The starting design was a 115-residue nanobody that sat with all three CDRs against a surface of helix, strand and loop on its target, an Activator of Hsp90 ATPase homologue 1/2-like C-terminal domain-containing protein from Bacteroidota. All structures and binding effects described here were computed, not measured.

Target sequence: MNKSETNREAVFLLNYVFNAPAEAVFNAFADADALNAWWGPEETDNTVISLDFRPGGQFRFVMVHDGGTNYGRLLFGKIEPFRLLEFSNAFTDEAGNLIDAPFGFPLPREIQYSLIFTEDGERTQITMTGTPLTTNTAELDGFVSIEESMQQGFGASFRQLAAYLADRATAQ

Starting design: QLQLVESGGGLVQAGGSMRLSCAASRNEVLIGGGWHRQAPGKQRELVAKILGTMTDYADSVKGRFTISRDNTKNTVYLQMNSLKVEDTAVYYCAALDWAGVIGYWGQGTQVTVSS

Predicted complex (target, then binder):
């Protein structure tokens, strides 16, 4: 196989299984009260600023912690209810303008995600892929260097979603 | 609330070595971390930082200090070699998580380098 024309692929991949129907899992991304409950790291005070859940709409949020405040937004792409959700993710300033990730290393400003929801009996698998929106070599290398940490981070977020879904099922 | 605990400081002679550790008090996913230090009468300064596999160092410690993290643990380390009296300071760790939260600080650990 000729490898001279292919570079190391900068692609993030995560599979996660929820004990819930696809409708419940998917709707947790489409509801501001749900996002206020499960989105983001447990150690920050995470708040939905606004949610416009439609192709071209945005989910804007703030994360408050002892050391400061960070803002972010998802820009929705294709949405197929209960089956597919696409969005790009970036940090922003308070007004919603895109900024570089605040880590002081070369990283993509924006990452494109695709979430495919596959229902199997009473369970749903999310297949999540992420592709950095950049052609800058240093930013691509940065993305590859943190890929494993990103899998751990999104895995933790999905555990919070799973706990959220289980808690609501128990409360019924 | 996430808490960071520094350990490994103490008294060491110039030319010696010391390893500092920074551990999260809870099992949080950390994508990186950093070490800062503050000498008496001086401002806190960055010593080293790490994100994933990328590292950066203050000029004053390049070649002598090495920052690392364990991929399977929520721990960041600072290996300090060829220590100098001017490295005497309180060393503070900071952590980065996957959501971009920056700047959790520990209580600090004293490093004293004697001539």
């Amino acid at each position: 196989m000729n490898k001279s024309e292919t570079n190391r692929e900068a692609v993030f991949l995560l599979n996660y299984v929820f004990n819930a129907p696809a409708e419940a899992v998917f709707n947790a991304f489409a509801d501001a009260d749900a996002l206020n409950a499960w989105w983001g790291p447990e150690e920050t005070d995470n708040t939905v600023i606004s949610l416009d859940f439609r192709p071209g709409g945005q989910f804007r949020f703030v994360m408050v912690h002892d050391g400061g405040t960070n803002y972010g937004r998802l820009l929705f792409g294709k949405i197929e209810p209960f089956r597919l959700l696409e969005f790009s993710n970036a940090f922003t300033d308070e007004a919603g303008n895109l900024i570089d990730a605040p880590f002081g290393f070369p990283l993509p400003r924006e990452i494109q995600y695709s979430l495919i929801f596959t229902e199997d009996g009473e369970r749903t698998q999310i297949t999540m892929t992420g592709t950095p929106l950049t052609t800058n070599t240093a930013e691509l290398d940065g993305f590859v260097s943190i890929e494993e940490s990103m899998q751990q981070g999104f895995g933790a977020s999905f555990r919070q979603l799973a706990a959220y879904l289980a808690d609501r099922a128990t409360a019924q | 609330q996430l808490q960071l605990v520094e350990s490994g400081g103490g008294l060491v002679q110039a030319g010696g070595s010391m390893r500092l550790s920074c551990a999260a008090s809870r099992n949080e996913v950390l994508i990186g971390g950093g070490w800062h230090r503050q000498a008496p009468g001086k401002q806190r300064e960055l010593v080293a930082k790490i994100l994933g596999t990328m590292t950066d160092y203050a000029d004053s410690v390049k070649g002598r200090f090495t920052i690392s993290r364990d991929n399977t643990k929520n721990t960041v380390y600072l290996q300090m070699n060829s220590l100098k009296v001017e490295d005497t300071a309180v060393y503070y760790c900071a952590a980065l998580d996957w959501a971009g939260v920056i700047g959790y600080w520990g209580q600090g650990t004293q490093v004293t380098v004697s001539s």

Residues are numbered sequentially along each chain, without an antibody numbering scheme. In CDR1, Arg26 formed a salt bridge with target Glu42, Glu28 lay near the like charges of target Glu42 and Glu43, and Ile31 met target Phe103 and Ser149. In CDR2, Lys49, Leu51, Met54 and Asp56 gathered around target Phe105. In CDR3, Trp98 rested on target Pro41 and Phe154, and Val101 on target His65.

With Thr53Gln in CDR2, the first mutant was predicted to bind about as well as the start. Threonine had only grazed target Ser145, whereas the longer glutamine lay against it. The added contact brought no clear advantage, and the edit was not kept.

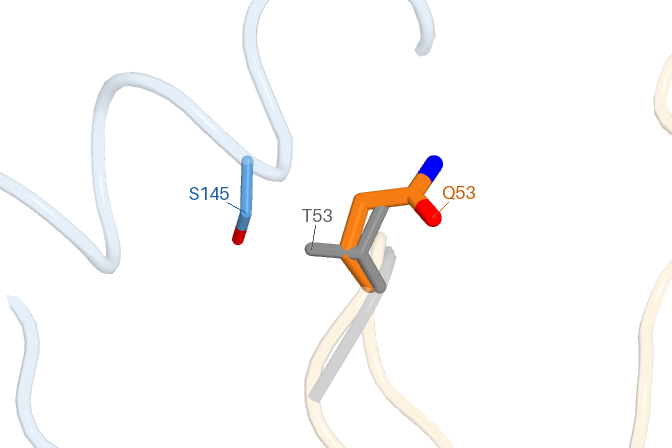
Thr53Gln beside target Ser145, with the old side chain in gray, the new one in orange and the target in blue. In every panel, a dashed line is a polar contact in that particular model; the text goes by what most predictions agree on, which may be fewer bonds.

The neighbouring edit, Gly52Tyr, greatly worsened predicted binding. Glycine had lightly touched Ser145 and Ile146 on a target helix, and the mutant could not be placed reliably. The ring probably had no room there, so glycine stayed.

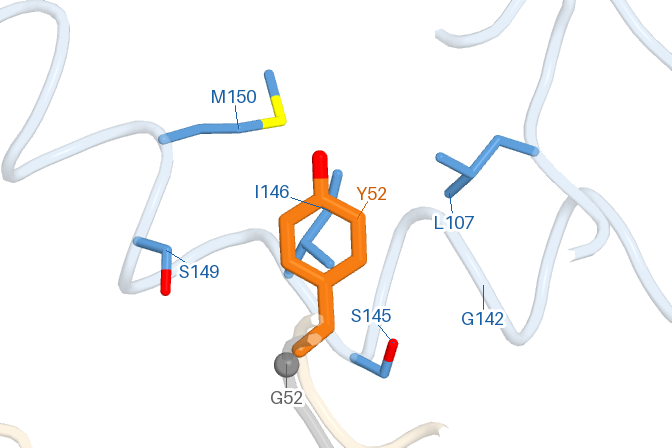
Gly52Tyr laid onto the earlier design's pose, among target Leu107, Gly142, Ser145, Ile146, Ser149 and Met150.

Judged against the start, the Ala99Ser mutant had a firmer predicted hold. This CDR3 alanine had skimmed target Pro41, Met63 and Phe91. Serine hydrogen-bonded to target His65 and made a backbone hydrogen bond to target Asn70, suggesting that a small polar residue suited these strands. Binder Thr53 also gained hydrogen bonds to target Ser145. This became the best design so far.

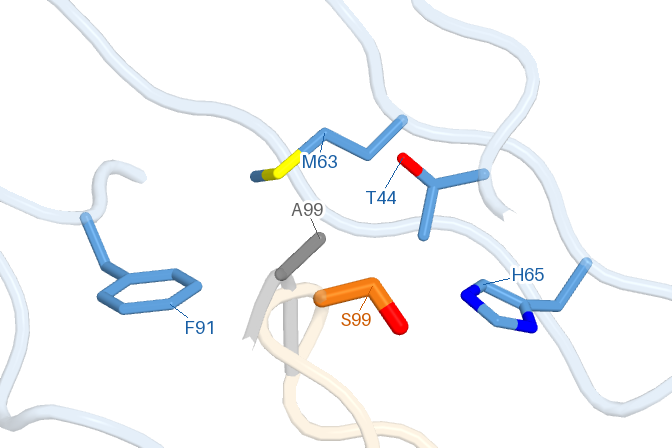
Ala99Ser, with the old binder laid onto the new pose, near target Thr44, Met63, His65 and Phe91.

The sequence that added Val101Gln was predicted to bind more loosely and was set aside. Valine had fitted against target His65, Gly67 and Gly68. Glutamine kept His65 but traded the glycines for Asn70, while binder Trp98 lost contact with target Ser149 and Met150. A compact nonpolar group may have fitted better against the glycine-rich turn.

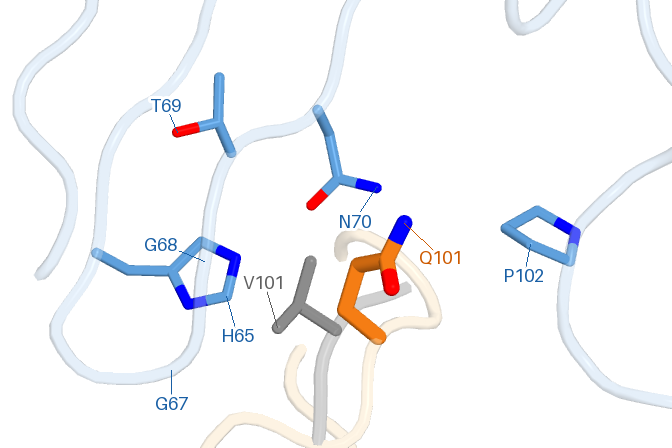
Val101Gln near target His65, Gly67, Gly68, Thr69, Asn70 and Pro102.

With Gly100Met in place, the binder was expected to bind worse. Glycine had brushed target Asn70, Pro102 and Phe103, and methionine pressed against Phe91 and Phe103. Although methionine generally suits aromatic neighbours, binder Ile31 lost its own contact with target Phe103, and the hydrogen bond from binder Lys49 shifted along the target backbone. The bulk may have disturbed an existing fit, and the edit was dropped.

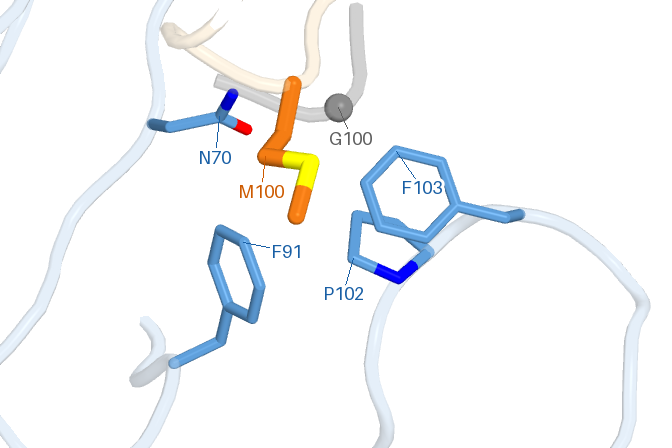
Gly100Met among target Asn70, Phe91, Pro102 and Phe103.

Ile50Leu, in CDR2, weakened modelled binding and was not retained. Both isomers made only glancing contact with target Phe105, but binder Thr53 lost its hydrogen bonds to target Ser145. The altered branching perhaps acted indirectly, through the shape of the loop.

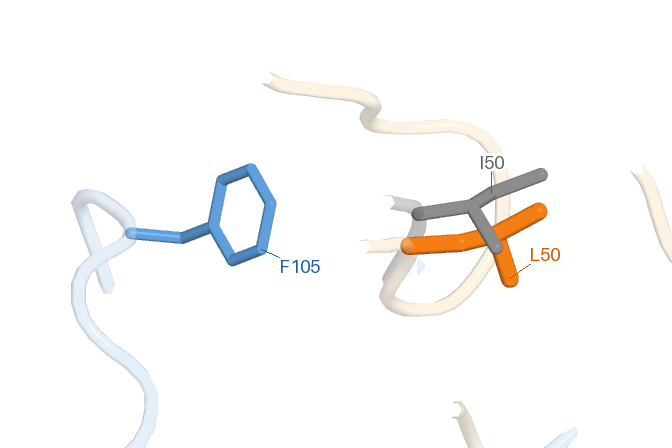
Ile50Leu beside target Phe105.

Compared with the best design so far, the Leu96Gln mutant had a firmer computed grip. Leucine in CDR3 had scarcely reached target Phe103, whereas glutamine lay against the ring and hydrogen-bonded to the backbone of target Pro102. Its amide, able to pair with a backbone carbonyl, plausibly suited this loop. Elsewhere, binder Arg26 gained a salt bridge to target Glu43, and binder Thr53 exchanged its hydrogen bonds to target Ser145 for simple packing. The edit was carried forward alongside Ala99Ser.

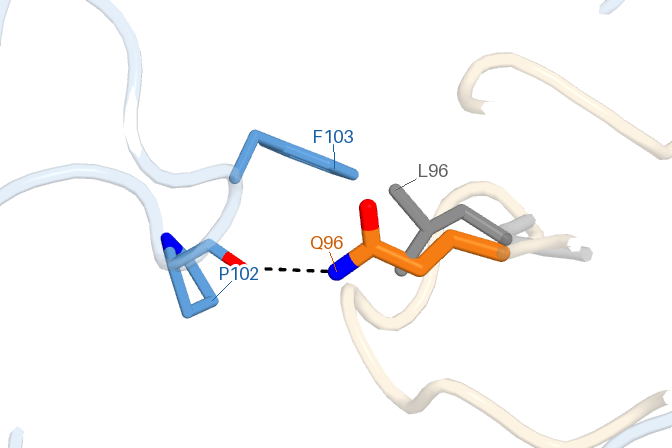
Leu96Gln beside target Pro102 and Phe103.

The sequence containing Leu51Phe was predicted to bind far more loosely. Leucine and phenylalanine occupied the same hydrophobic patch of target Phe103, Phe105, Leu107 and Ile146. However, binder Arg26 lost its salt bridge to target Glu42, and binder Thr53 drew away from target Ser145. The larger, rigid ring may have changed how the nanobody was seated, and leucine was kept.

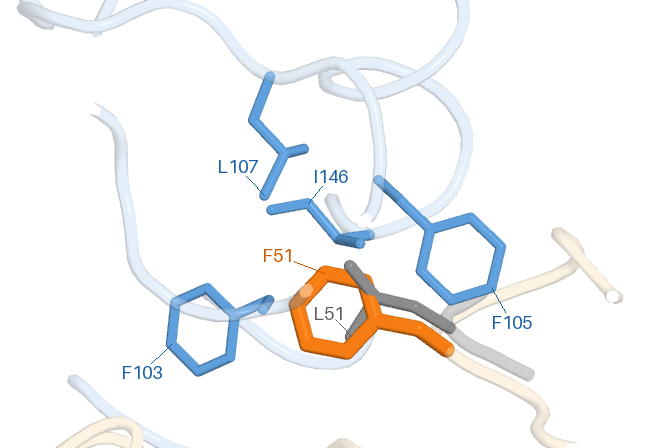
Leu51Phe among target Phe103, Phe105, Leu107 and Ile146.

With Thr53Gly, the binder was expected to bind less well. Removing the side chain left only a faint contact with target Ser145, and binder Arg26 lost its pairing with target Glu43. Reduced packing or a more flexible loop could have contributed. Threonine remained.

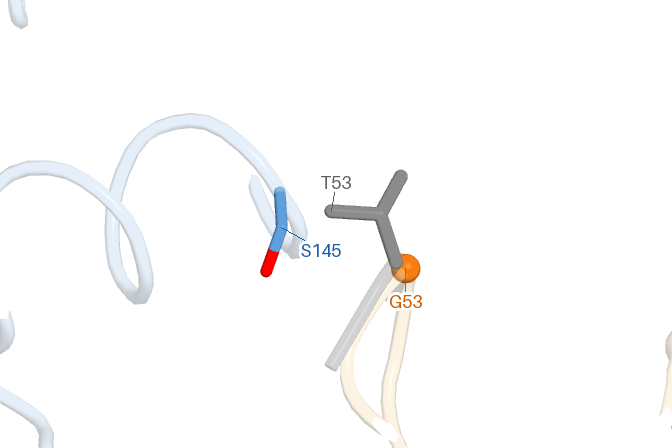
Thr53Gly beside target Ser145.

Gly52Leu sharply reduced predicted binding and was discarded. Where glycine had sat lightly against target Ser145 and Ile146, leucine yielded no dependable bound arrangement. Together with the tyrosine result, this suggested either too little space beside the helix or a backbone shape that needed glycine.

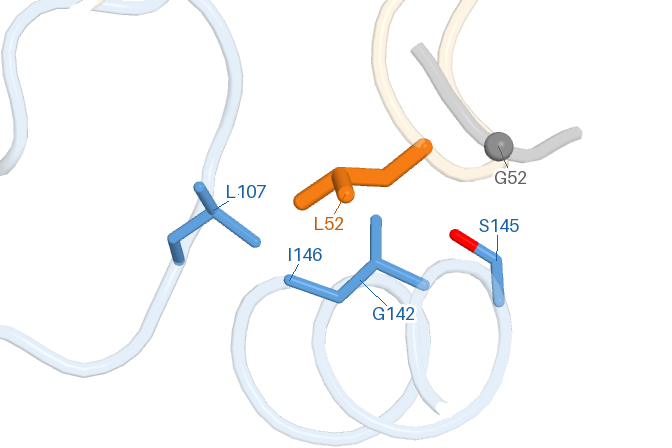
Gly52Leu laid onto the earlier design's pose, near target Leu107, Gly142, Ser145 and Ile146.

Against the best design so far, the Thr53Val mutant's modelled hold was much looser, and it was not pursued. Valine met target Ser145 as threonine had, but binder Arg26 lost its bridge to target Glu43 and binder Leu51 its contact with target Leu107. Valine resembles threonine in shape but lacks the hydroxyl. Since glutamine had been tolerated in the starting design and glycine had later fared worse, a polar side chain seemed preferable here.

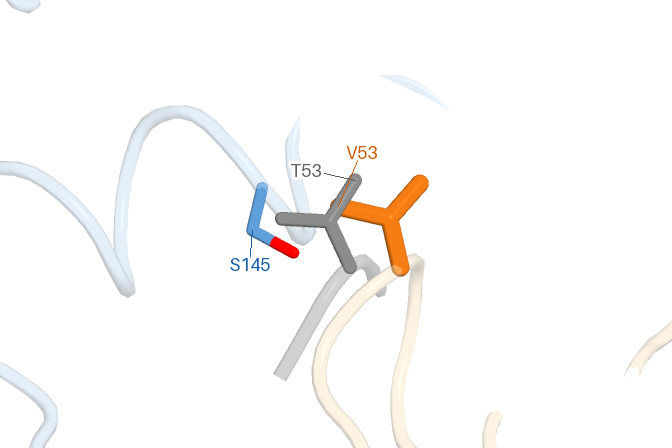
Thr53Val beside target Ser145.

The sequence carrying Gly103Gln in CDR3 bound with about the same predicted tightness. Glycine had grazed target His65, and glutamine found no lasting partner, so its side chain probably lay clear of the interface. The edit was not adopted.

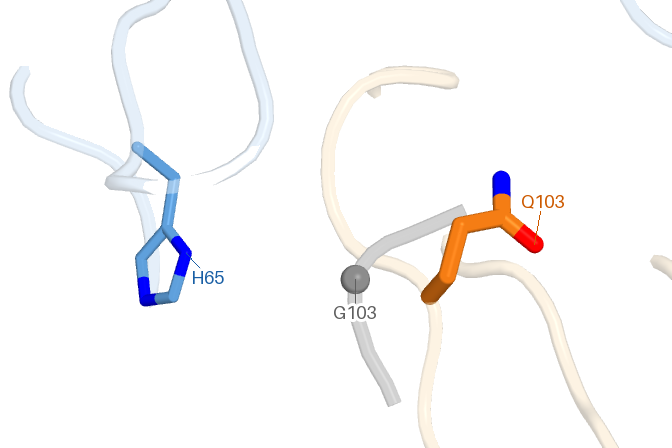
Gly103Gln near target His65.

With Tyr104Gln in place, the binder was computed to bind far worse. Tyrosine had leaned on target His65, while glutamine met target Asp66 instead, and binder Arg26 lost its salt bridges to target Glu42 and Glu43. The aromatic ring may have steadied this side of the interface, and it was retained.

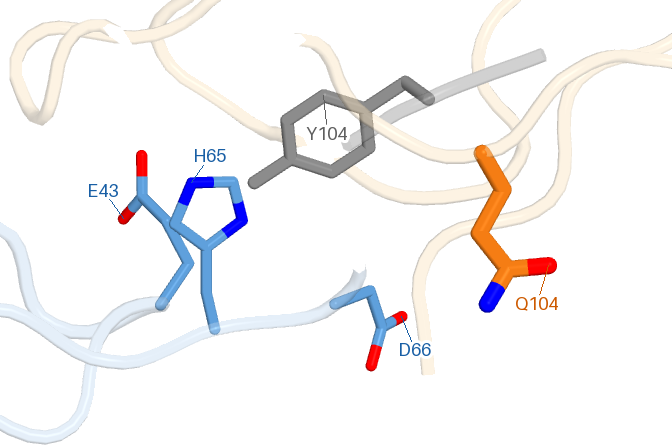
Tyr104Gln near target Glu43, His65 and Asp66.

Asp97Gln, also in CDR3, greatly weakened predicted binding and was rejected. Aspartate had only marginal contact with target Glu43, Thr44, His65 and Phe103, whereas glutamine lay against His65 and hydrogen-bonded to it. These contacts did not explain the decline.

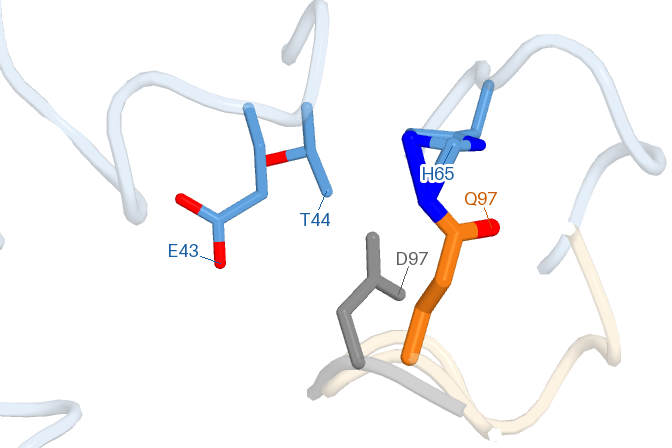
Asp97Gln near target Glu43, Thr44 and His65.

Judged against the best design so far, the Thr55Leu mutant had a far looser predicted hold and was not kept. Neither residue did more than brush target Phe105. Binder Arg26, Leu51 and Thr53 lost contacts with target Glu43, Leu107 and Ser145, respectively, which suggested an indirect effect on how the loops sat.

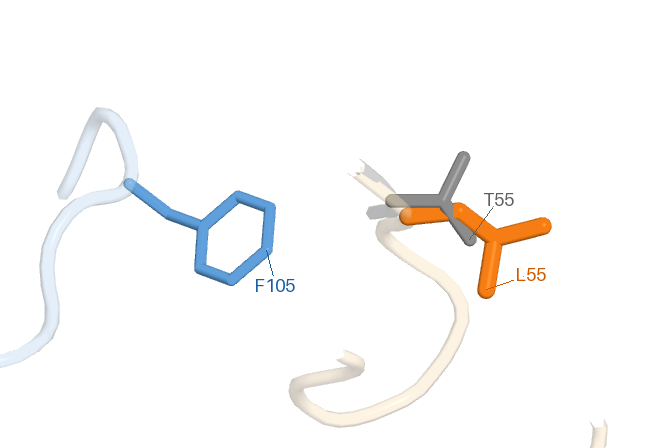
Thr55Leu beside target Phe105.

The best design overall combined Ala99Ser and Leu96Gln. It was predicted to bind far better than the start, with moderate confidence in the modelled interface.

Final design: QLQLVESGGGLVQAGGSMRLSCAASRNEVLIGGGWHRQAPGKQRELVAKILGTMTDYADSVKGRFTISRDNTKNTVYLQMNSLKVEDTAVYYCAAQDWSGVIGYWGQGTQVTVSS

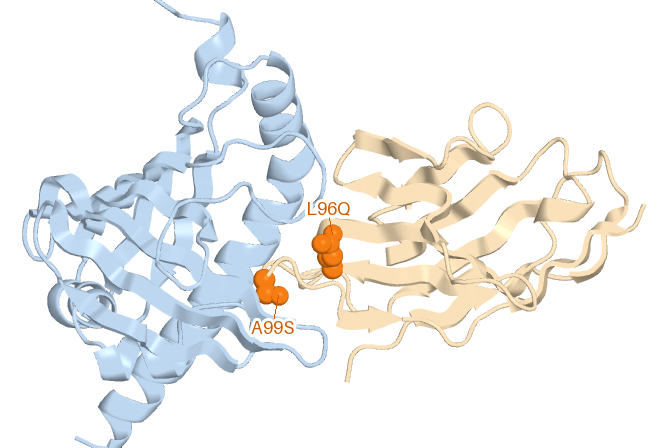
The whole final complex, with the target in pale blue, the binder in pale orange and the side chains from Leu96Gln and Ala99Ser as orange spheres.

Taken together, the predictions favored a binder that covered the target's Phe103 and Phe105 loop and nearby helix with aliphatic side chains at Ile31, Leu51 and Met54, supported by Lys49, Asp56 and Trp98. Around these they favored polar residues: Gln96 for the backbone of target Pro102, a small Ser99 near target His65 and Asn70, Thr53 beside target Ser145, and a positive Arg26 facing target Glu42 and Glu43. Target His65 was best flanked by the binder's compact Val101 and aromatic Tyr104. On the binder, the predictions argued against bulk at Gly52 or Gly100, phenylalanine at position 51 and loss of polarity at position 53. They also favored keeping Ile50, Thr55 and Asp97, where the replacements tried lowered expected binding even though the original residues hardly met the target.